Substitutions in an antibody Fv against a DUF6916 protein

The target is a DUF6916 domain-containing protein from Pseudomonadaceae.

Target sequence: MLNLISAEHFLQLQGQVCEFAADTGETLLLRVDSVNLKPNARMPSASAETRVPFSVGLTAMQPTRFMDGSCTVELPQLGRVSQLMVLREAALDRDPTQHYFQILFN

Starting Fv, numbered sequentially along each of its VH and VL chains: VH: QVQLVESGAEVKKPGSSVKVSCKASGGSLREHFVSWVRQAPGRGLEWMGRFFPELRKANYAQNFPGRVTITADKSTSTVYMELRSLTSDDTAVYYCARDEPWGSFGVWGQGTMVTVSS VL: AIRMTQSPSTLSASVGDRVTITCRASQTTDSFIAWYQQKPGKAPKLLIYDESNLQSGVPSRFSGSGSGTEFTLTISSLQPDDFATYYCQQFDSSNIYTFGQGTRLEIK

Predicted starting complex, target first:
Amino acid sequence: MLNLISAEHFLQLQGQVCEFAADTGETLLLRVDSVNLKPNARMPSASAETRVPFSVGLTAMQPTRFMDGSCTVELPQLGRVSQLMVLREAALDRDPTQHYFQILFN
Amino acid sequence: QVQLVESGAEVKKPGSSVKVSCKASGGSLREHFVSWVRQAPGRGLEWMGRFFPELRKANYAQNFPGRVTITADKSTSTVYMELRSLTSDDTAVYYCARDEPWGSFGVWGQGTMVTVSS
Amino acid sequence: AIRMTQSPSTLSASVGDRVTITCRASQTTDSFIAWYQQKPGKAPKLLIYDESNLQSGVPSRFSGSGSGTEFTLTISSLQPDDFATYYCQQFDSSNIYTFGQGTRLEIK
């Protein structure tokens, strides 16, 4: 399932709020804010047929103490997809009152 | 700069329902939880439930089992709270409030007095 | 469900006093804590969010602190405009908001 996920599945969701169910039982409402293609992050041994690496930037719609964990979300065409590793990230230059997360795909 | 304006005062009979509206001006409610909080005369604040218009997701307080429904119009500029099976204990001021900063209520409506009497 | 208990229920104080209001959660939780001021006939006004962050436009004499099960609102030097009722409120991963019962701050 995870190897079938592409940047296009998240690009279709950009600007939308999605429900991420954490394995801990917590529900995270995260807006898909960015999808960043990382073609230069391919493994040296990877073939041209492998998925282009990408990252998904997410912003929470409510506060949470969630740091990192496996989550389930509904994706277009694929339906319910589990075992997505959602990782908290620092605000950096963004609004520090908001909570930010990312998902990395290699 | 967002303001929340609620519908006018209501007088209701026991056993009936009331539906209070909350309209945003200067912004949208689409990506915000909107809560309803009531306050009986001389009493404290009591959270009733919340609604996220974009996802149509609601959470309700356990002390209103099956009696509260929160909805929004298609434009997501107006949120409604319906309270059913009214009793005199439901006489209160009903506030809508927008959740921002997250987990707290930074913007409140002016309150709607609902009086339940026979 | 988490219960929030404020103390004291009523507090009499004079202009210039340092005032502390306490809010206790019934159990340790992953709560986010807010504090509100309410005057008669008006909607509550947010003062403090996420335990210690001052809301925009709120005077710096207001501060919040706490962790675990005990949280405090402090007014460092009470002003005439500060006589009101104060509420704490928690939010946590259960997606429920809970208010304390309120503290009425009166002029002595």

All structures and binding outcomes here are computed predictions, with no experiment behind them.

Design 1. Judge VH Phe52 to Trp, in CDR-H2: does binding drop relative to the starting baseline?

Result: Yes, predicted binding drops. Phe52 rests against target Val17 and Met61, whereas Trp keeps only Met61. The salt bridge from VH Glu31 to target Arg31 also disappears, suggesting that the larger ring displaces its neighbours.

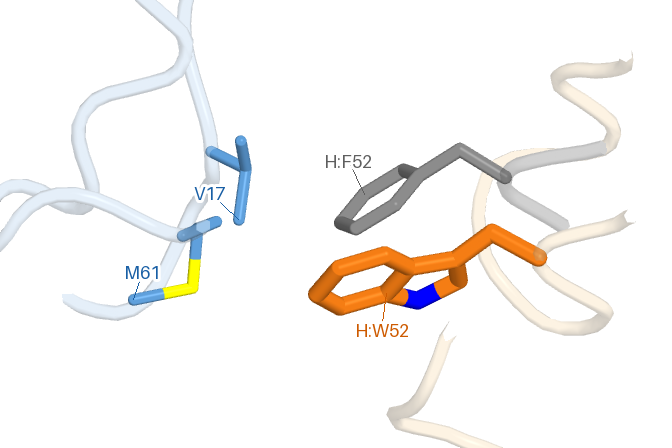
VH Phe52 to Trp beside target Val17 and Met61, with the old side chain gray, the new one orange and target residues blue. Each close-up shows one of several predicted models, with close polar atoms joined by dashes; only those that persist from model to model count as bonds in the text.

Design 2. Evaluate VL Asn95 to Leu, in CDR-L3: better binder, worse binder, or equivalent?

Result: A worse binder, by prediction. The Asn amide hydrogen-bonds to target Gln62. Leu is similar in size but has no polar group to offer, and only grazes that residue.

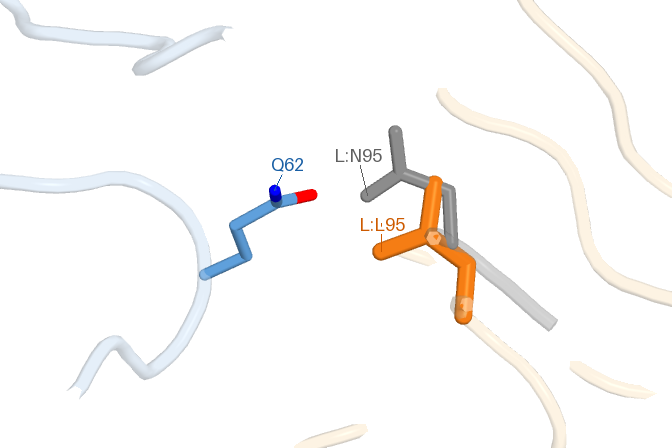
VL Asn95 to Leu, with target Gln62.

Design 3. With VH Phe52 to Leu, does the Fv become less sticky toward the target?

Result: Yes, less sticky in the model. Leu gives up target Val17 and Met61 and merely brushes Leu29. Hydrophobicity without the ring's reach appears insufficient.

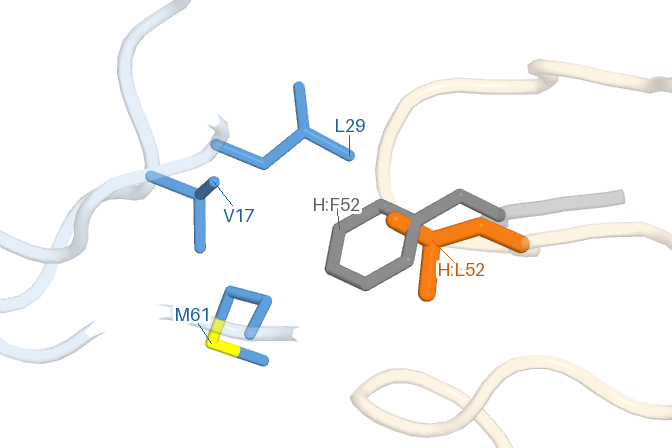
VH Phe52 to Leu, with target Val17, Leu29 and Met61.

Design 4. Would the Fv bind better or worse after VH Arg50 to His, in CDR-H2?

Result: Neither, predicted binding is similar, and Arg stays. The shorter His loses the hydrogen bond to target Gln62. New hydrogen bonds may compensate, from the VH Pro101 backbone to target His99 and from VH Trp102 to the target Thr97 backbone.

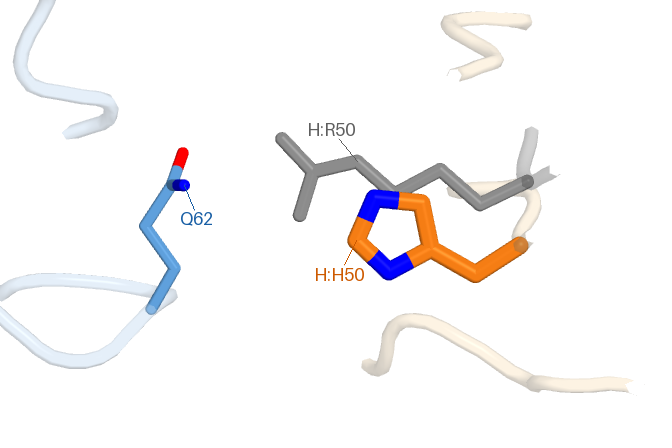
VH Arg50 to His, with target Gln62.

Design 5. Does binding survive VH Gly103 to Phe, in CDR-H3, intact?

Result: No, it is predicted to weaken greatly. Gly lies just within reach of target Pro63, and with Phe the complex cannot be placed reliably. There may be no room for a ring, or the loop may need glycine's flexibility.

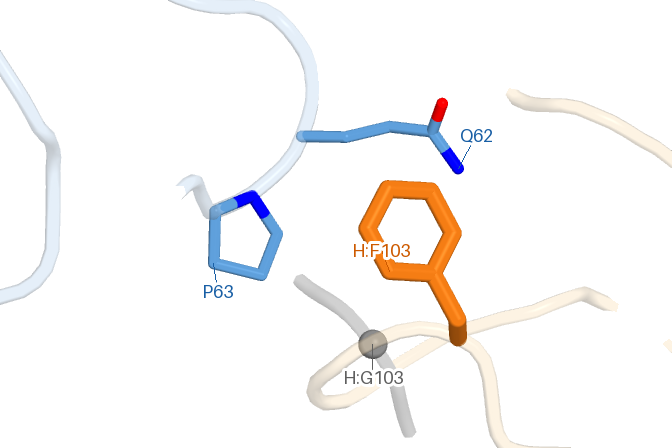
VH Gly103 to Phe, with target Gln62 and Pro63.

Design 6. Consider VL Phe32 to Tyr, in CDR-L1. Does it raise, lower, or preserve binding?

Result: It lowers predicted binding sharply. Phe nestles against target Pro63, Thr64, Arg65 and His99. Tyr hydrogen-bonds to the Thr64 backbone but loses His99, and the salt bridge from VL Glu51 to target Arg65 breaks. Accommodating the hydroxyl seems to cost more than its bond repays.

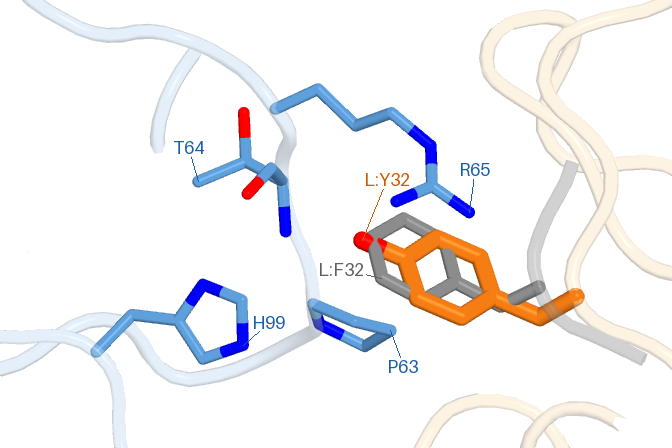
VL Phe32 to Tyr, with target Pro63, Thr64, Arg65 and His99.

Design 7. Judge VH Glu31 to Asp, in CDR-H1: does binding drop?

Result: No, predicted binding climbs, and Asp31 joins the baseline. It keeps the salt bridge to target Arg31 while giving up contact with target Val17. A shorter acid may hold that bridge at less cost in flexibility, though the contacts alone do not explain the gain.

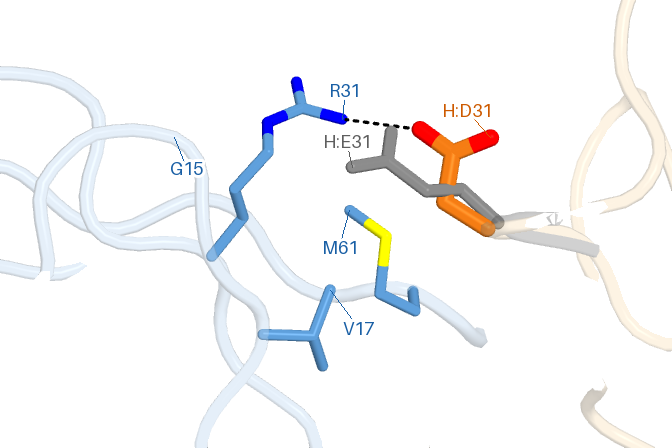
VH Glu31 to Asp, with target Gly15, Val17, Arg31 and Met61.

Design 8. Evaluate VL Phe32 to Asn: better binder, worse binder, or equivalent?

Result: A far worse binder in the model, with no trustworthy binding geometry. A small polar amide probably cannot replace the broad face that Phe presents to target Pro63, Thr64, Arg65 and His99.

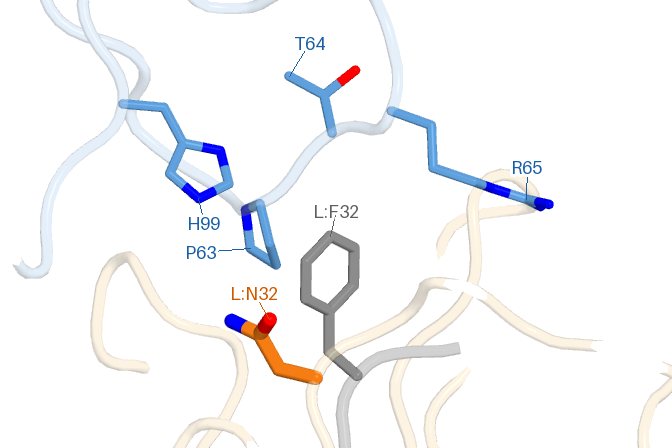
VL Phe32 to Asn, with target Pro63, Thr64, Arg65 and His99.

Design 9. With the framework substitution VL Tyr49 to Leu, does the Fv become less sticky?

Result: No, it is predicted to be about as sticky, and Tyr stays. Both side chains lean on target Thr97, so this contact seems to need neither ring nor hydroxyl.

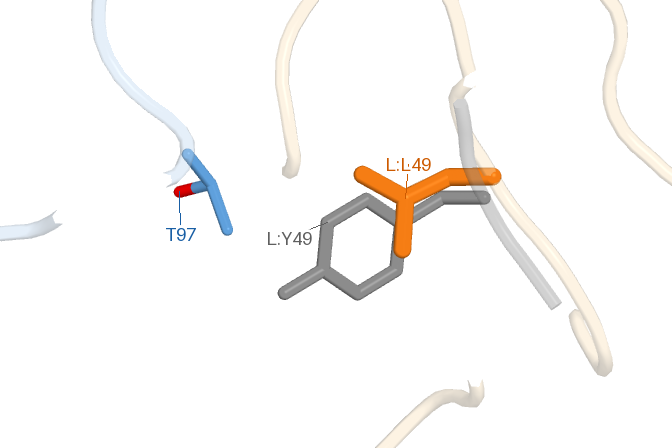
VL Tyr49 to Leu, with target Thr97.

Design 10. Would the Fv bind better or worse after VH Glu54 to Gln, in CDR-H2?

Result: Neither, binding is expected to be similar, and the baseline stands. Acid and amide both touch target Val17 and hydrogen-bond to its backbone, so the charge looks dispensable here.

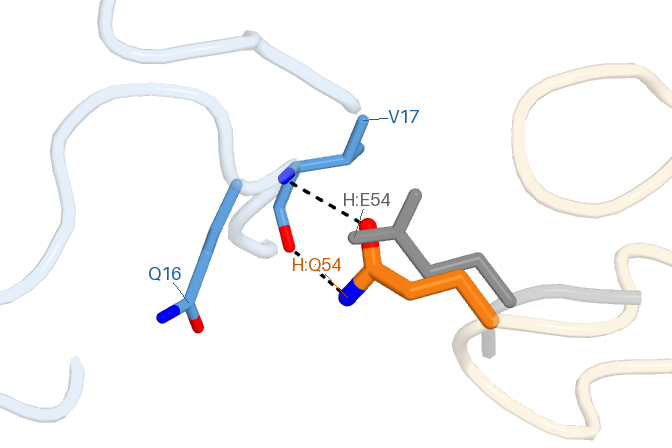
VH Glu54 to Gln, with target Gln16 and Val17.

Design 11. Does binding survive VH Phe52 to Tyr intact?

Result: No, computed binding weakens greatly. Tyr keeps target Met61 but loses Val17, and VH Glu54 also loses its hold on that valine. The added hydroxyl may push CDR-H2 off the target strand.

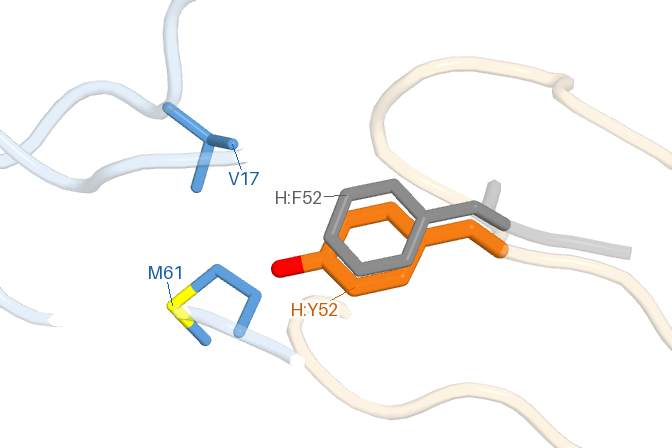
VH Phe52 to Tyr, with target Val17 and Met61.

Design 12. Consider VL Phe91 to Leu, in CDR-L3. Does it raise, lower, or preserve binding?

Result: It lowers modelled binding. Phe covers target Gln62 and Pro63, while Leu reaches only Pro63. VH Trp102 also loses target Ala60, Gln62 and Pro63, suggesting that the ring supports neighbouring contacts.

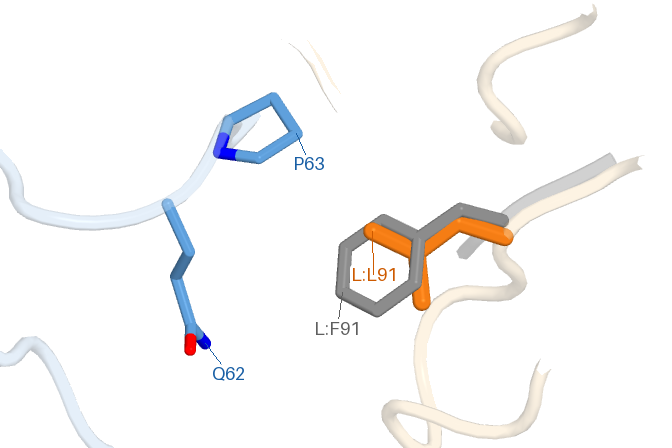
VL Phe91 to Leu, with target Gln62 and Pro63.

Design 13. Judge VH Leu55 to Phe, in CDR-H2: does binding drop?

Result: Yes, predicted binding drops steeply. Phe retains target Val17 and Leu29 and adds Glu19, but VH Glu54 and VH Trp102 lose their hydrogen bonds to the target backbone at Val17 and Ala60. Although CDR-H3 finds new contacts around target Thr97, the extra bulk appears to spoil the fit.

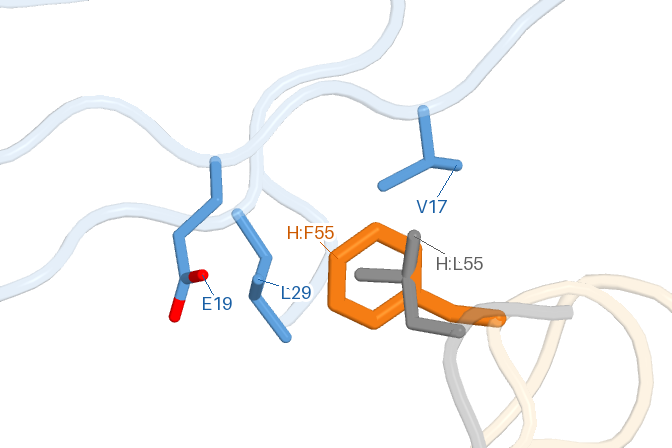
VH Leu55 to Phe, with target Val17, Glu19 and Leu29.

Design 14. Evaluate VH Pro101 to Gln, in CDR-H3: better binder, worse binder, or equivalent?

Result: A better binder by prediction, so Gln101 joins Asp31 in the baseline. Pro has no lasting target contact, whereas the longer Gln reaches target Met61. VH Trp102 leaves target Ala60, Gln62 and Pro63 to hydrogen-bond with Thr97. The gain could reflect the new packing, a loop freed from proline's constraint, or both.

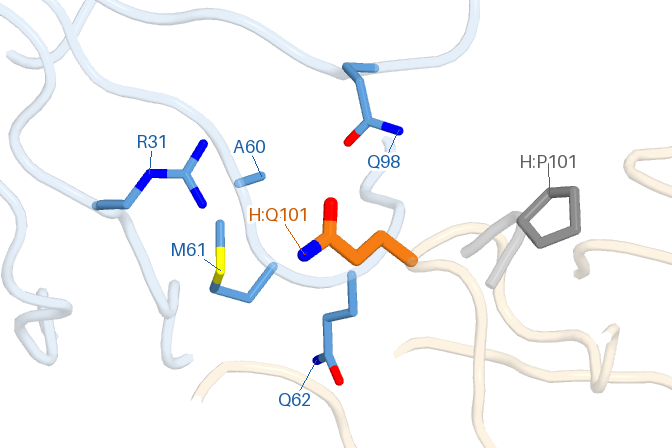
VH Pro101 to Gln, with the old binder laid onto the new pose beside target Arg31, Ala60, Met61, Gln62 and Gln98.

Design 15. On this baseline, does VH Phe52 to Leu make the Fv less sticky?

Result: Yes, less sticky in the prediction. Leu again trades target Val17 and Met61 for a glancing touch on Leu29, which VH Leu55 stops contacting. The altered CDR-H3 apparently cannot make up for the ring.

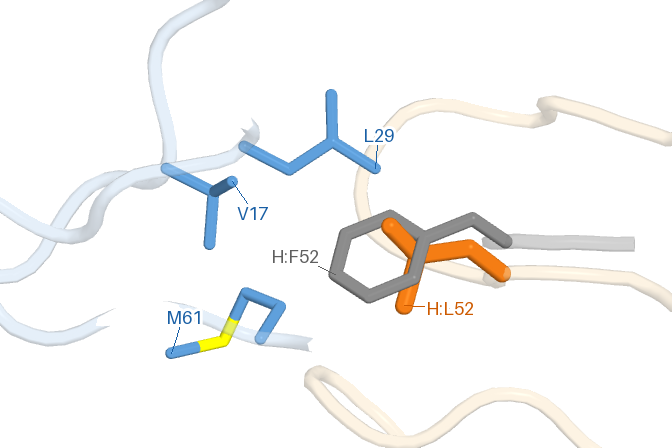
VH Phe52 to Leu, with target Val17, Leu29 and Met61.

Design 16. Would the Fv now bind better or worse after VL Phe91 to Leu?

Result: Far worse, according to the model. Leu again keeps target Pro63 and loses Gln62, and now VH Arg50 and VL Asn95 both lose their hydrogen bonds to that glutamine. This may explain the larger penalty, despite a new salt bridge from VL Asp50 to target Arg65.

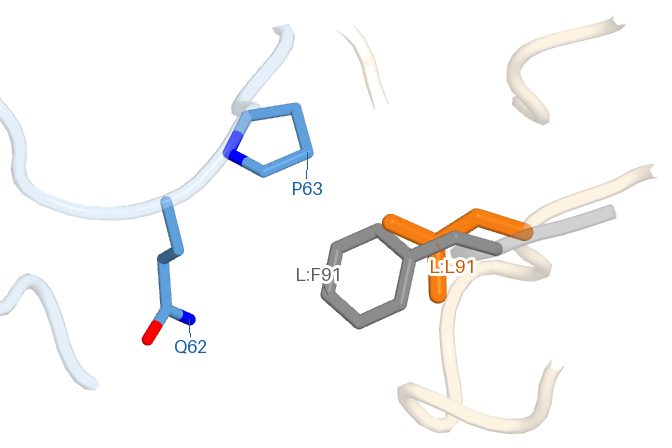
VL Phe91 to Leu, with target Gln62 and Pro63.

Design 17. Does binding survive VH Glu54 to Gln intact on the current baseline?

Result: Yes, and it is predicted to improve, so Gln54 is kept. It preserves the packing and backbone hydrogen bond at target Val17 and adds Gln16. VH Asp31 gains target Met61, and VH Gln101 gains target Gln98. The same substitution is neutral alongside VH Pro101, so its benefit appears to depend on Gln101.

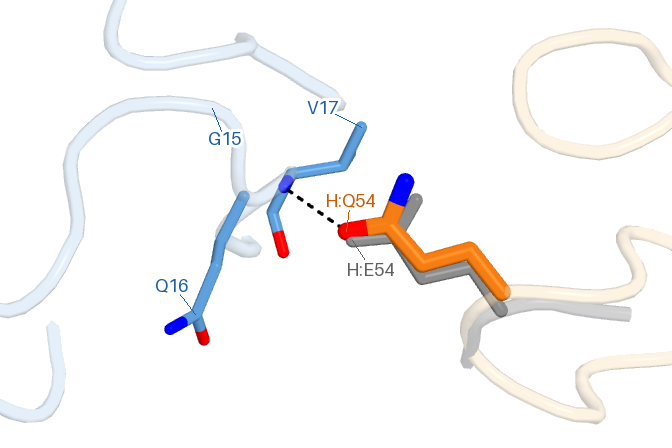
VH Glu54 to Gln, with target Gly15, Gln16 and Val17.

Design 18. Consider VH Phe52 to Tyr with VH Gln54 in place. Does it raise, lower, or preserve binding?

Result: It lowers predicted binding severely. Tyr scarcely meets target Val17 and Met61, VH Asp31 loses its salt bridge, and VH Gln54 loses its hydrogen bond. This nonpolar patch again seems to tolerate a hydroxyl poorly.

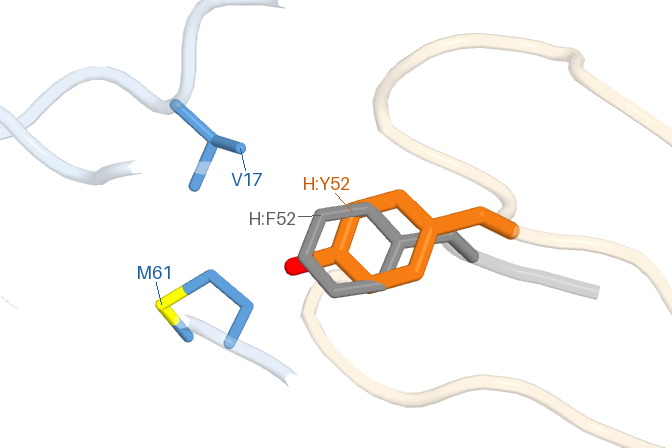
VH Phe52 to Tyr, with target Val17 and Met61.

The best overall is design 17, which combines VH Glu31 to Asp, VH Pro101 to Gln and VH Glu54 to Gln. It has a confidently modelled interface and is predicted to bind far better than the start.

Final sequence: VH: QVQLVESGAEVKKPGSSVKVSCKASGGSLRDHFVSWVRQAPGRGLEWMGRFFPQLRKANYAQNFPGRVTITADKSTSTVYMELRSLTSDDTAVYYCARDEQWGSFGVWGQGTMVTVSS VL: AIRMTQSPSTLSASVGDRVTITCRASQTTDSFIAWYQQKPGKAPKLLIYDESNLQSGVPSRFSGSGSGTEFTLTISSLQPDDFATYYCQQFDSSNIYTFGQGTRLEIK

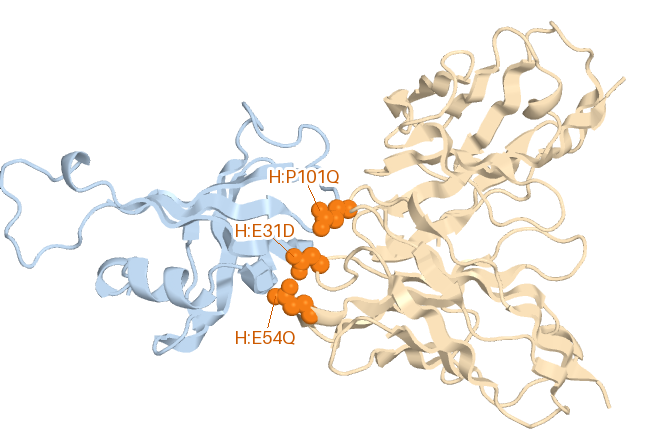
The final complex, with the target pale blue, the binder pale orange and the substituted side chains as orange spheres.

The predictions favor phenylalanine at three positions: VH 52 against target Val17 and Met61, VL 32 against target Pro63 to Arg65 and His99, and VL 91 against target Gln62 and Pro63. Around these rings, they favor a short acid at VH 31 for target Arg31, Asn at VL 95 for target Gln62, and Gln at VH 101 for target Met61, joined by Gln at VH 54 for target Gln16 and Val17. Salt bridges from VH Lys57 to target Glu19 and from VL Glu51 to target Arg65 persist, and VH Trp102 holds target Thr97, though these positions are not tested directly.

His at VH 50 and Leu at VL 49 appear tolerated. The predictions disfavor extra bulk at VH 52, 55 and 103, a hydroxyl on the ring at VH 52 or VL 32, Leu at VL 95, and smaller replacements for any of the three phenylalanines.